# Mutations in an antibody Fv against a Cuscuta HMA domain

The binder covers a run of β-strand and the neighboring helix face on an HMA domain-containing protein from Cuscuta sect. Cleistogrammica. This surface combines exposed backbone, nonpolar side chains and charges of both signs. All structures and binding effects described here are computed, and none is measured experimentally.

Target sequence: MSNHEVCGMEMRINLDCPACCKKMDRILLRMKEIEKRKIDGKNNMVVVCGRFDYAEVAIKIRKKMRRRVEILDVQMFTAQPE

Starting Fv: VH: EVQLVQSGAEVKKPGESLKISCKGSGYKFTGGFIGWVRQMPGKGLEWMGVIFIVNSATRYSPSFQGQVTISADKSISTAYLQWSSLKASDTAMYYCARVDVILSEFVTSYVARVWGKGTTVTVSS VL: QSVLTQPPSASGTPGQRVTISCSGSSSNIGASEVYWYQQLPGTAPKLFIYRNNERPSGVPDRFSGSKSGTSASLAISGLRSEDEADYYCAAGDSSTNSGVFGTGTKVTVL

In silico complex, binder last:
């Protein structure tokens, strides 16, 4: 992936308890390629943003959470600081 | 209100090329995935392949690898299925679908939540 | 190409329960969630069962799915004339890294 391209990815993952949400948050915090994250445990949704290969990130999250990951949406942006 | 609008019916002769289209609306097309499904007359459904629109990565079913080309034009929210040389056995209904990609421990699955109405392709001499 | 085996047809009278089997292998149903699609005559398929036994919004609760081992089943309770359609199971397949559909079952309402 290009260094100036930013990837946003929306995933559905079962987050049926507060401990699962805390585990997800801990996992994402330790992934340096994740620059922004949003965890919506009520709707079983996770959105991540950063400079990464989306497939590698999705597989890593699946492995670390040991849970099914549904990839719903992937977008690429070109970052243009002013 | 996700919609997929497929191009019209095609009548072709063997050996001719063909490119049919699937235009998405009502969602961020570039963020999604489009699958193609063949249904020969009186037969069942067959997965042909899936395109990951964001980077145009494709995954073909083994029996379709090298037989068709799946592509997309992000600027007009359109996916394509194309043949360089049609055969009579290509006569079928072709559906596009917006798919979700499911990663599990042993397998990747595709779930077609929204389907186009299909494009009939008839190839006869 | 891998295929999931379904009976070619099934029938019932209005109000009856009809079940459709879907037989696969350890590389598909045994490793994958199962999905079911309804195809009304002359129309595109529609997702009816998701993740073995879940119904998308708008699908009547008389449709139910199950999975056991390398087999799956779709049940239609309270059969109605509008249920007359072709039904396809589907799964991922680890040996091909692709999706696979069942052979299809035509449901007739007598």
């Amino acid at each position: 992936m290009s260094n100036h391209e930013v990837c946003g990815m929306e995933m559905r993952i079962n987050l049926d308890c507060p401990a699962c949400c805390k585990k997800m948050d801990r996992i994402l915090l330790r992934m340096k390629e994740i620059e922004k994250r949003k965890i919506d445990g009520k709707n079983n949704m996770v959105v991540v943003c950063g400079r990464f290969d989306y497939a590698e990130v999705a597989i890593k999250i699946r492995k670390k959470m040991r849970r099914r990951v549904e990839i719903l949406d992937v977008q690429m942006f070109t970052a243009q600081p002013e | 209100e996700v919609q997929l609008v497929q191009s019209g019916a095609e009548v072709k002769k063997p050996g001719e090329s063909l490119k049919i289209s699937c235009k998405g609306s009502g969602y961020k097309f570039t963020g999604g995935f489009i699958g193609w499904v063949r249904q020969m007359p009186g037969k069942g459904l067959e997965w042909m392949g899936v395109i990951f629109i964001v980077n145009s990565a494709t995954r073909y079913s083994p029996s379709f690898q090298g037989q068709v080309t799946i592509s997309a034009d992000k600027s007009i929210s359109t996916a394509y299925l194309q043949w360089s040389s049609l055969k009579a056995s290509d006569t079928a209904m072709y559906y596009c679908a917006r798919v979700d990609v499911i990663l599990s421990e042993f397998v990747t699955s595709y779930v077609a939540r929204v389907w186009g109405k299909g494009t009939t392709v008839t190839v006869s001499s | 190409q891998s295929v999931l085996t379904q009976p070619p047809s099934a029938s019932g009278t209005p109000g009856q329960r009809v079940t459709i089997s879907c037989s696969g292998s350890s590389s598909n149903i045994g490793a994958s969630e199962v999905y079911w699609y309804q195809q009304l005559p002359g129309t595109a398929p529609k997702l009816f069962i998701y993740r073995n036994n879940e119904r998308p919004s708008g699908v009547p609760d008389r449709f139910s799915g199950s999975k056991s081992g390398t087999s799956a089943s779709l049940a239609i309770s309270g059969l109605r004339s509008e249920d007359e359609a072709d039904y396809y199971c589907a799964a991922g397949d680890s040996s091909t890294n692709s999706g696979v559909f069942g052979t299809g079952t035509k449901v007739t309402v007598l």

Numbering is sequential along each chain, and binder residues are labeled heavy or light. Initially, heavy Gly31, Val101 and Leu103 form backbone hydrogen bonds with target Val74, Ile71 and Val69, respectively. Heavy Phe52 and Val54 rest against target Tyr54, while salt bridges join heavy Arg113 to target Glu70 and light Glu33 to target Arg68. Each mutant is built from and compared with the reference, the best design so far.

## Heavy N55W and light E33D

Predicted affinity falls sharply with heavy N55W and light E33D. In the reference, heavy Asn55 in CDR-H2 grazes target Tyr54, and light Glu33 in CDR-L1 pairs with target Arg68. The mutant has no reliable pose, so crowding by tryptophan and the shorter reach of aspartate are only possible causes.

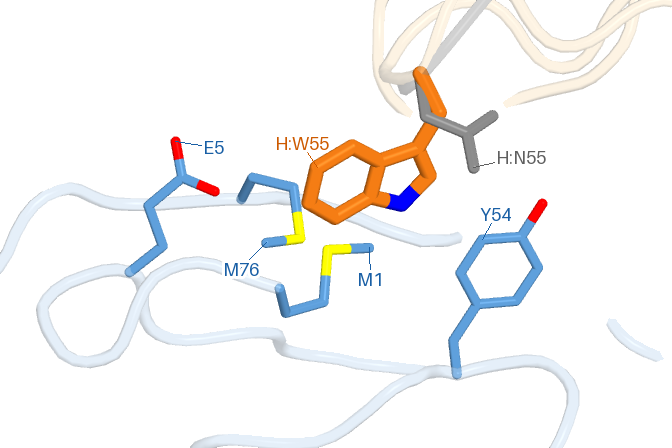
Heavy N55W overlaid on the reference pose near target Tyr54 and Met76, with the old side chain gray, the new one orange and target residues blue. Only one of the repeated predictions is pictured each time, with dashes for its possible hydrogen bonds; the text goes by what most predictions agree on, which may be fewer bonds.

## Heavy G31W and light Y50N

Heavy G31W with light Y50N is computed to be strongly unfavorable. Heavy Gly31 in CDR-H1 bonds to the target strand, and light Tyr50, a framework residue, hydrogen-bonds to target Arg68 and Glu70. Tryptophan may obstruct the first contact and asparagine fall short of the others, but the mutant's placement is uncertain.

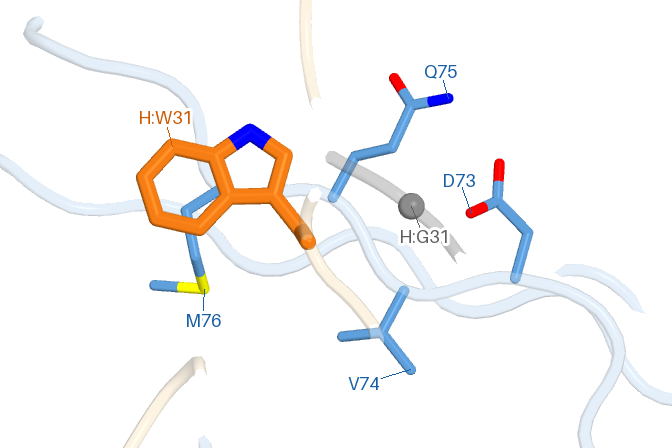
Heavy G31W beside target Asp73, Val74, Gln75 and Met76.

## Heavy F33I, V101N and I102V

The mutant carrying heavy F33I, V101N and I102V is inferior by the score. Heavy Phe33 and Val101 originally engage target Ile71, and heavy Ile102 lies against target Arg68 and Glu70. No dependable complex emerges; reduced nonpolar surface along the strand is one plausible reason.

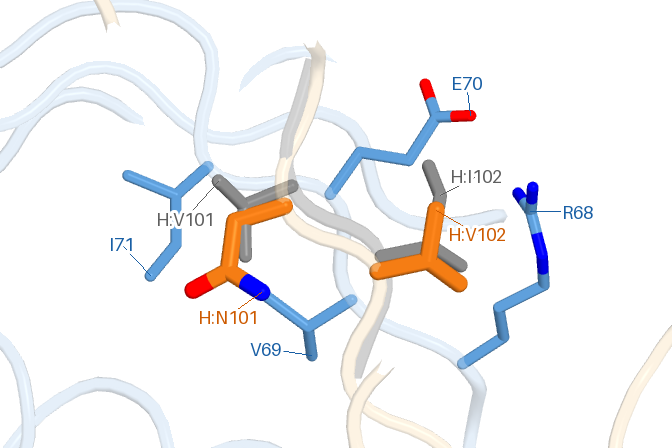
Heavy V101N and I102V along target Arg68 through Ile71.

## Heavy F33Y and S104D, light Y50W

The predicted effect of heavy F33Y and S104D with light Y50W is strongly negative. The mutations add a hydroxyl to the ring touching target Ile71, place an acid near target Arg62, and remove the phenol bonded to target Arg68 and Glu70. Without a trustworthy pose, the contacts cannot identify the cause.

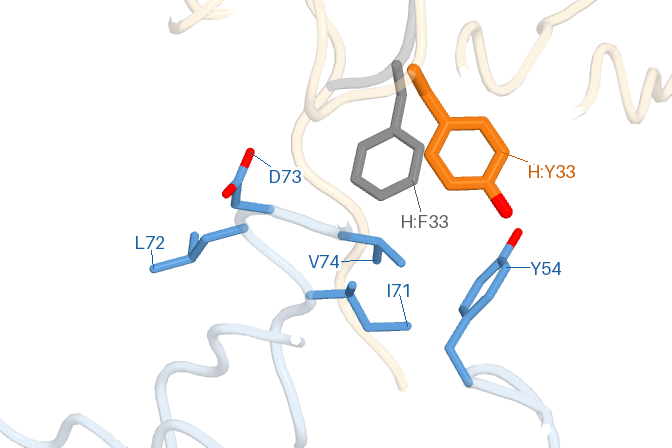
Heavy F33Y overlaid on the reference pose near target Tyr54, Ile71 and Leu72.

## Heavy G31I and G32Y

Heavy G31I and G32Y together are far inferior by the score. Heavy Gly31 pairs with target Val74, and heavy Gly32 just reaches target Asp73. Replacing both glycines with large residues may restrict the loop's conformation, although the new geometry is unresolved.

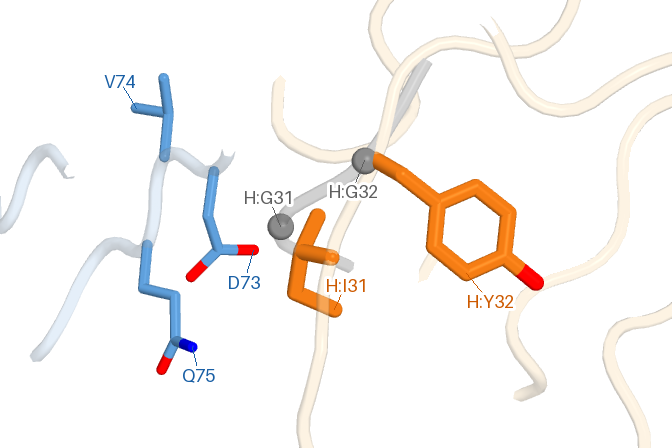
Heavy G31I and G32Y superimposed on the reference pose beside target Asp73, Val74 and Gln75.

## Heavy N55D and I102V

Predicted affinity rises with heavy N55D and I102V, and this mutant becomes the reference. Heavy Asp55 turns a marginal contact with target Tyr54 into packing and a hydrogen bond, consistent with carboxylate being a good acceptor for a phenolic hydroxyl. The smaller heavy Val102 still touches target Arg68 and Glu70, and heavy Thr30 gains a hydrogen bond to target Gln75. The two mutations' contributions cannot be separated.

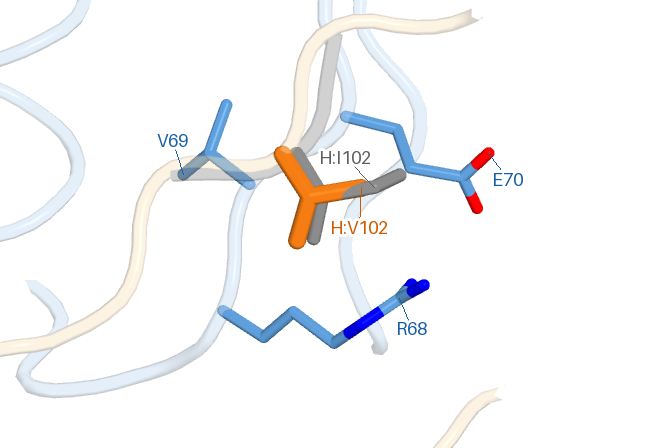
Heavy I102V beside target Arg68, Val69 and Glu70.

## Heavy G31S and L103F, light R51L

Combining heavy G31S and L103F with light R51L has a large negative predicted effect. Heavy Leu103 in CDR-H3 sits among target Ala58, Ile59, Arg62 and Ile71, where a phenyl ring may fit poorly. The other mutations alter the strand-bonded glycine and remove a positive charge beside target Arg68. The resulting binding mode is uncertain.

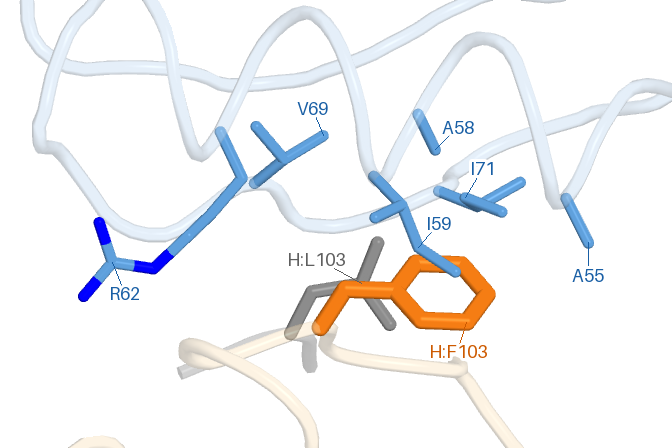
Heavy L103F among target Ala58, Ile59, Arg62 and Ile71.

## Heavy V54I and light R51D

Heavy V54I with light R51D is computed to be unfavorable. Heavy Ile54 retains valine's contacts with target Tyr54, Val74, Gln75 and Met76. Light Asp51 replaces a like-charge approach to target Arg68 with a salt bridge, but now lies near the acidic target Glu70. Heavy Thr30 also loses its bond to target Gln75, and heavy Leu103 its contact with target Arg62. These costs may outweigh the new bridge.

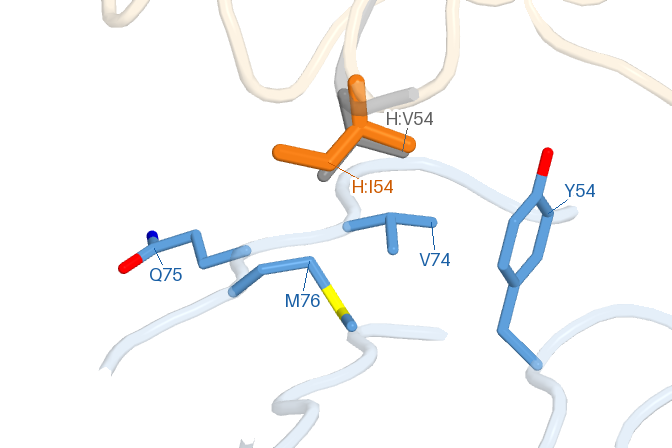
Heavy V54I near target Tyr54, Val74, Gln75 and Met76.

## Heavy F33W and V102F

With heavy F33W and V102F, predicted affinity falls steeply. Heavy Phe33 covers target Ile71 and Leu72 in the reference, and heavy Val102 meets target Arg68 and Glu70. Enlarging both could hold the binder away from the strand, but no credible pose is available to confirm this.

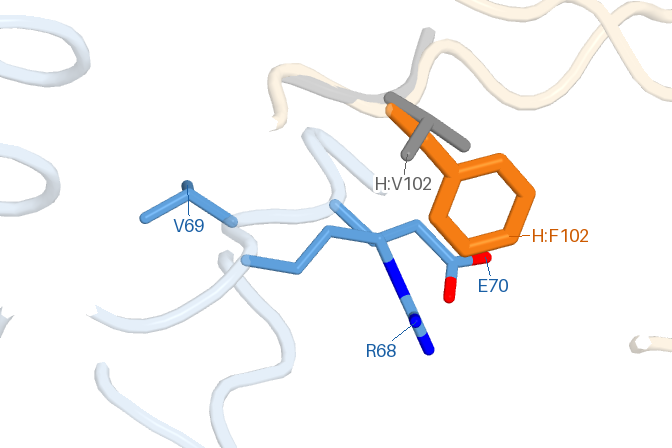
Heavy V102F next to target Arg68, Val69 and Glu70.

## Heavy T30S and D100S

The predicted effect of heavy T30S and D100S is strongly positive, and both mutations enter the reference. Heavy Asp100 holds a negative charge close to target Glu70, whereas the neutral serine touches that glutamate and hydrogen-bonds to it. Heavy Ser30 lacks threonine's bond to target Gln75 in this model. Relief of repulsion is therefore a plausible explanation, though neither mutation is tested alone.

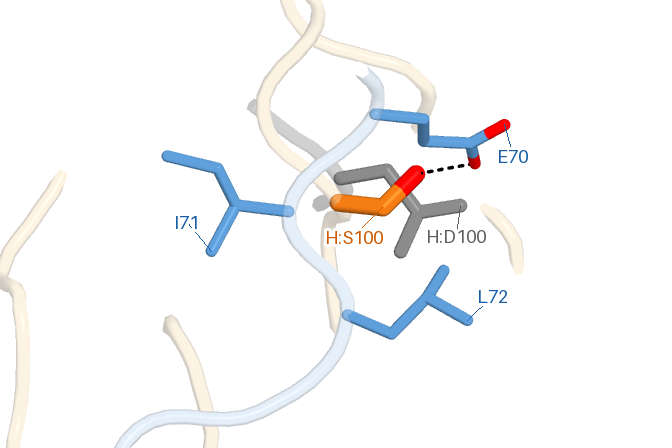
Heavy D100S beside target Glu70, Ile71 and Leu72.

## Heavy G31R and F52Y

Heavy G31R with F52Y is inferior by the score. Heavy Arg31 keeps the backbone bond to target Val74, adds packing along the strand and hydrogen-bonds to target Gln75. Heavy Tyr52, like phenylalanine, contacts target Tyr54. However, heavy Phe33 separates from target Leu72 and heavy Leu103 from target Arg62, suggesting that local gains cost fit elsewhere.

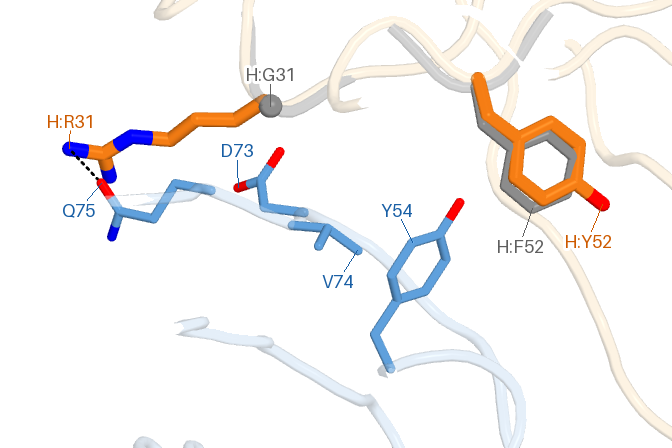
Heavy G31R and F52Y with target Tyr54, Asp73, Val74 and Gln75.

## Heavy F52Y and V102R

Pairing heavy F52Y with V102R is computed to be highly unfavorable. The ring against target Tyr54 gains a hydroxyl, and a long cation replaces the valine against target Arg68 and Glu70. Crowding or repulsion from target Arg68 is conceivable, but the mutant cannot be placed reliably.

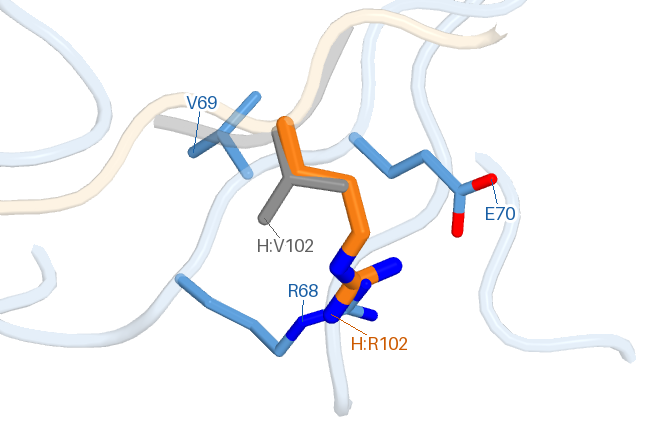
Heavy V102R overlaid on the reference pose near target Arg68, Val69 and Glu70.

## Heavy L103I and E105K

Heavy L103I and E105K leave predicted affinity essentially unchanged, so the reference stays. Heavy Ile103 keeps the backbone bond to target Val69 and contacts with target Arg62 and Ile71, but loses leucine's reach to target Ala58 and Ile59. Heavy Lys105 lies against target Arg62, which glutamate only brushes in the reference. These changes may offset each other.

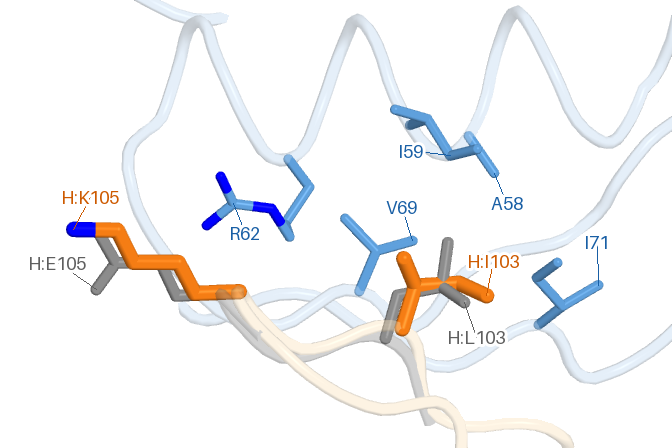
Heavy L103I and E105K near target Ala58, Ile59, Arg62 and Ile71.

## Heavy V102I, E105D and R113I

The predicted effect of heavy V102I, E105D and R113I is negative. Contacts at heavy positions 102 and 105 change little. Heavy Ile113 has no persistent partner, so the salt bridge to target Glu70 disappears, along with a like-charge approach to target Arg12. Heavy Val101 gains packing against target Ile71, while heavy Phe33 leaves target Leu72. The missing bridge may contribute to the decline.

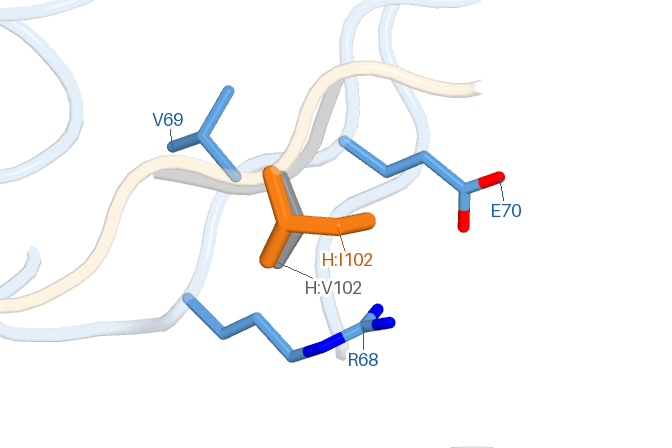
Heavy V102I alongside target Arg68, Val69 and Glu70.

## Heavy S100R and S104L, light A31V

The mutant with heavy S100R and S104L and light A31V is superior by the score and becomes the reference. Heavy Arg100 exchanges serine's hydrogen bond for a salt bridge with target Glu70 and extends to target Leu72, although it approaches target Arg12. Heavy Leu104 rests against target Arg68, whereas serine only skims target Arg62. Light residue 31 makes no lasting contact in either form.

Nearby, heavy Val101 gains packing against target Ile71, while heavy Phe33 loses target Leu72 and heavy Val102 loses target Glu70. Heavy Arg113 is no longer close to target Arg12. Better charge pairing and new nonpolar contact plausibly act together.

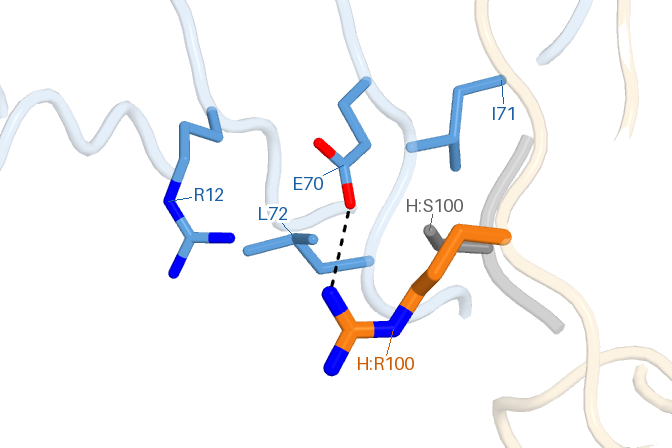
Heavy S100R with target Arg12, Glu70, Ile71 and Leu72.

## Heavy G31S, F52Y and L104D

Predicted affinity falls greatly with heavy G31S, F52Y and L104D. Heavy Ser31 keeps the backbone bond and adds a hydrogen bond to target Asp73, and heavy Tyr52 stays against target Tyr54. Heavy Asp104, despite its complementary charge, gives up leucine's contact with target Arg68. Heavy Leu103 loses target Ile59 and Arg62, and heavy Ser30 loses the bond it makes to target Gln75 in the current reference. Looser CDR-H3 packing may explain the result.

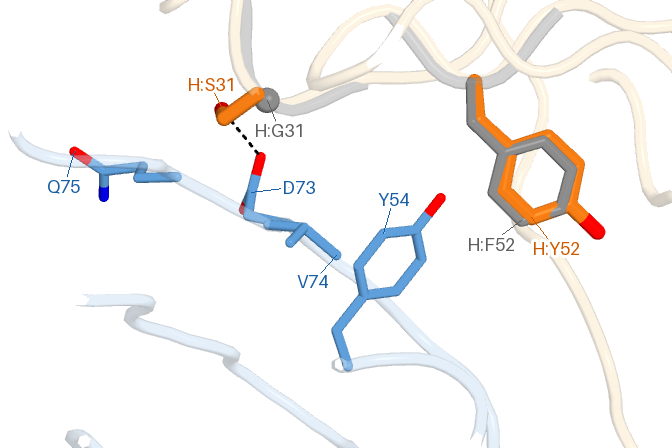
Heavy G31S and F52Y near target Tyr54, Asp73, Val74 and Gln75.

## Heavy G31D, D55F and E105W

Heavy G31D, D55F and E105W are together computed to be very unfavorable. Phenylalanine cannot reproduce the hydrogen bond from heavy Asp55 to target Tyr54. Heavy Asp31 could bring an acid near target Asp73, and tryptophan adds bulk where heavy Glu105 meets target Arg62. These remain inferences because the complex is not confidently modelled.

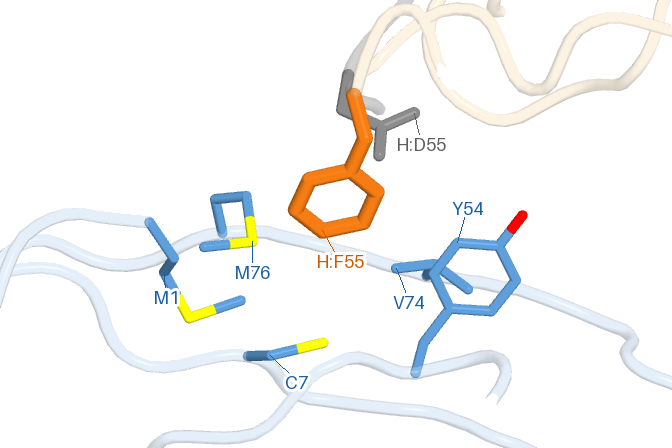
Heavy D55F near target Tyr54, Val74 and Met76.

## The resulting design and the target's preferences

The best design carries heavy T30S, N55D, D100R, I102V and S104L with light A31V. It is far superior to the starting Fv by the score, and its interface is predicted with confidence.

Final Fv: VH: EVQLVQSGAEVKKPGESLKISCKGSGYKFSGGFIGWVRQMPGKGLEWMGVIFIVDSATRYSPSFQGQVTISADKSISTAYLQWSSLKASDTAMYYCARVRVVLLEFVTSYVARVWGKGTTVTVSS VL: QSVLTQPPSASGTPGQRVTISCSGSSSNIGVSEVYWYQQLPGTAPKLFIYRNNERPSGVPDRFSGSKSGTSASLAISGLRSEDEADYYCAAGDSSTNSGVFGTGTKVTVL

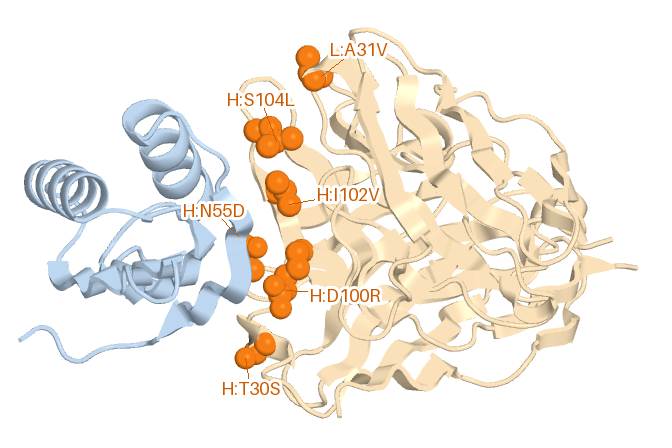
The final complex, with the target pale blue, the binder pale orange and side chains that differ from the start as orange spheres.

The predictions favor backbone pairing from heavy Gly31, Val101 and Leu103 to the target strand, surrounded by nonpolar packing. Heavy Phe33 covers target Ile71, heavy Leu103 reaches the helix, and heavy Phe52 and Val54 meet target Tyr54. Aliphatic residues at heavy positions 102 and 104 suit the flank of target Arg68.

Among polar contacts, they favor an acceptor at heavy position 55 for target Tyr54, and serine or arginine over aspartate at heavy position 100, facing target Glu70. They also support keeping light Glu33 opposite target Arg68.

The predictions disfavor larger aromatics at heavy positions 33, 55, 102 and 103, tyrosine at heavy 52, aspartate at heavy 104, and replacement of heavy Gly31, even when it adds contacts. Because every mutant combines mutations, these preferences for individual positions remain inferences.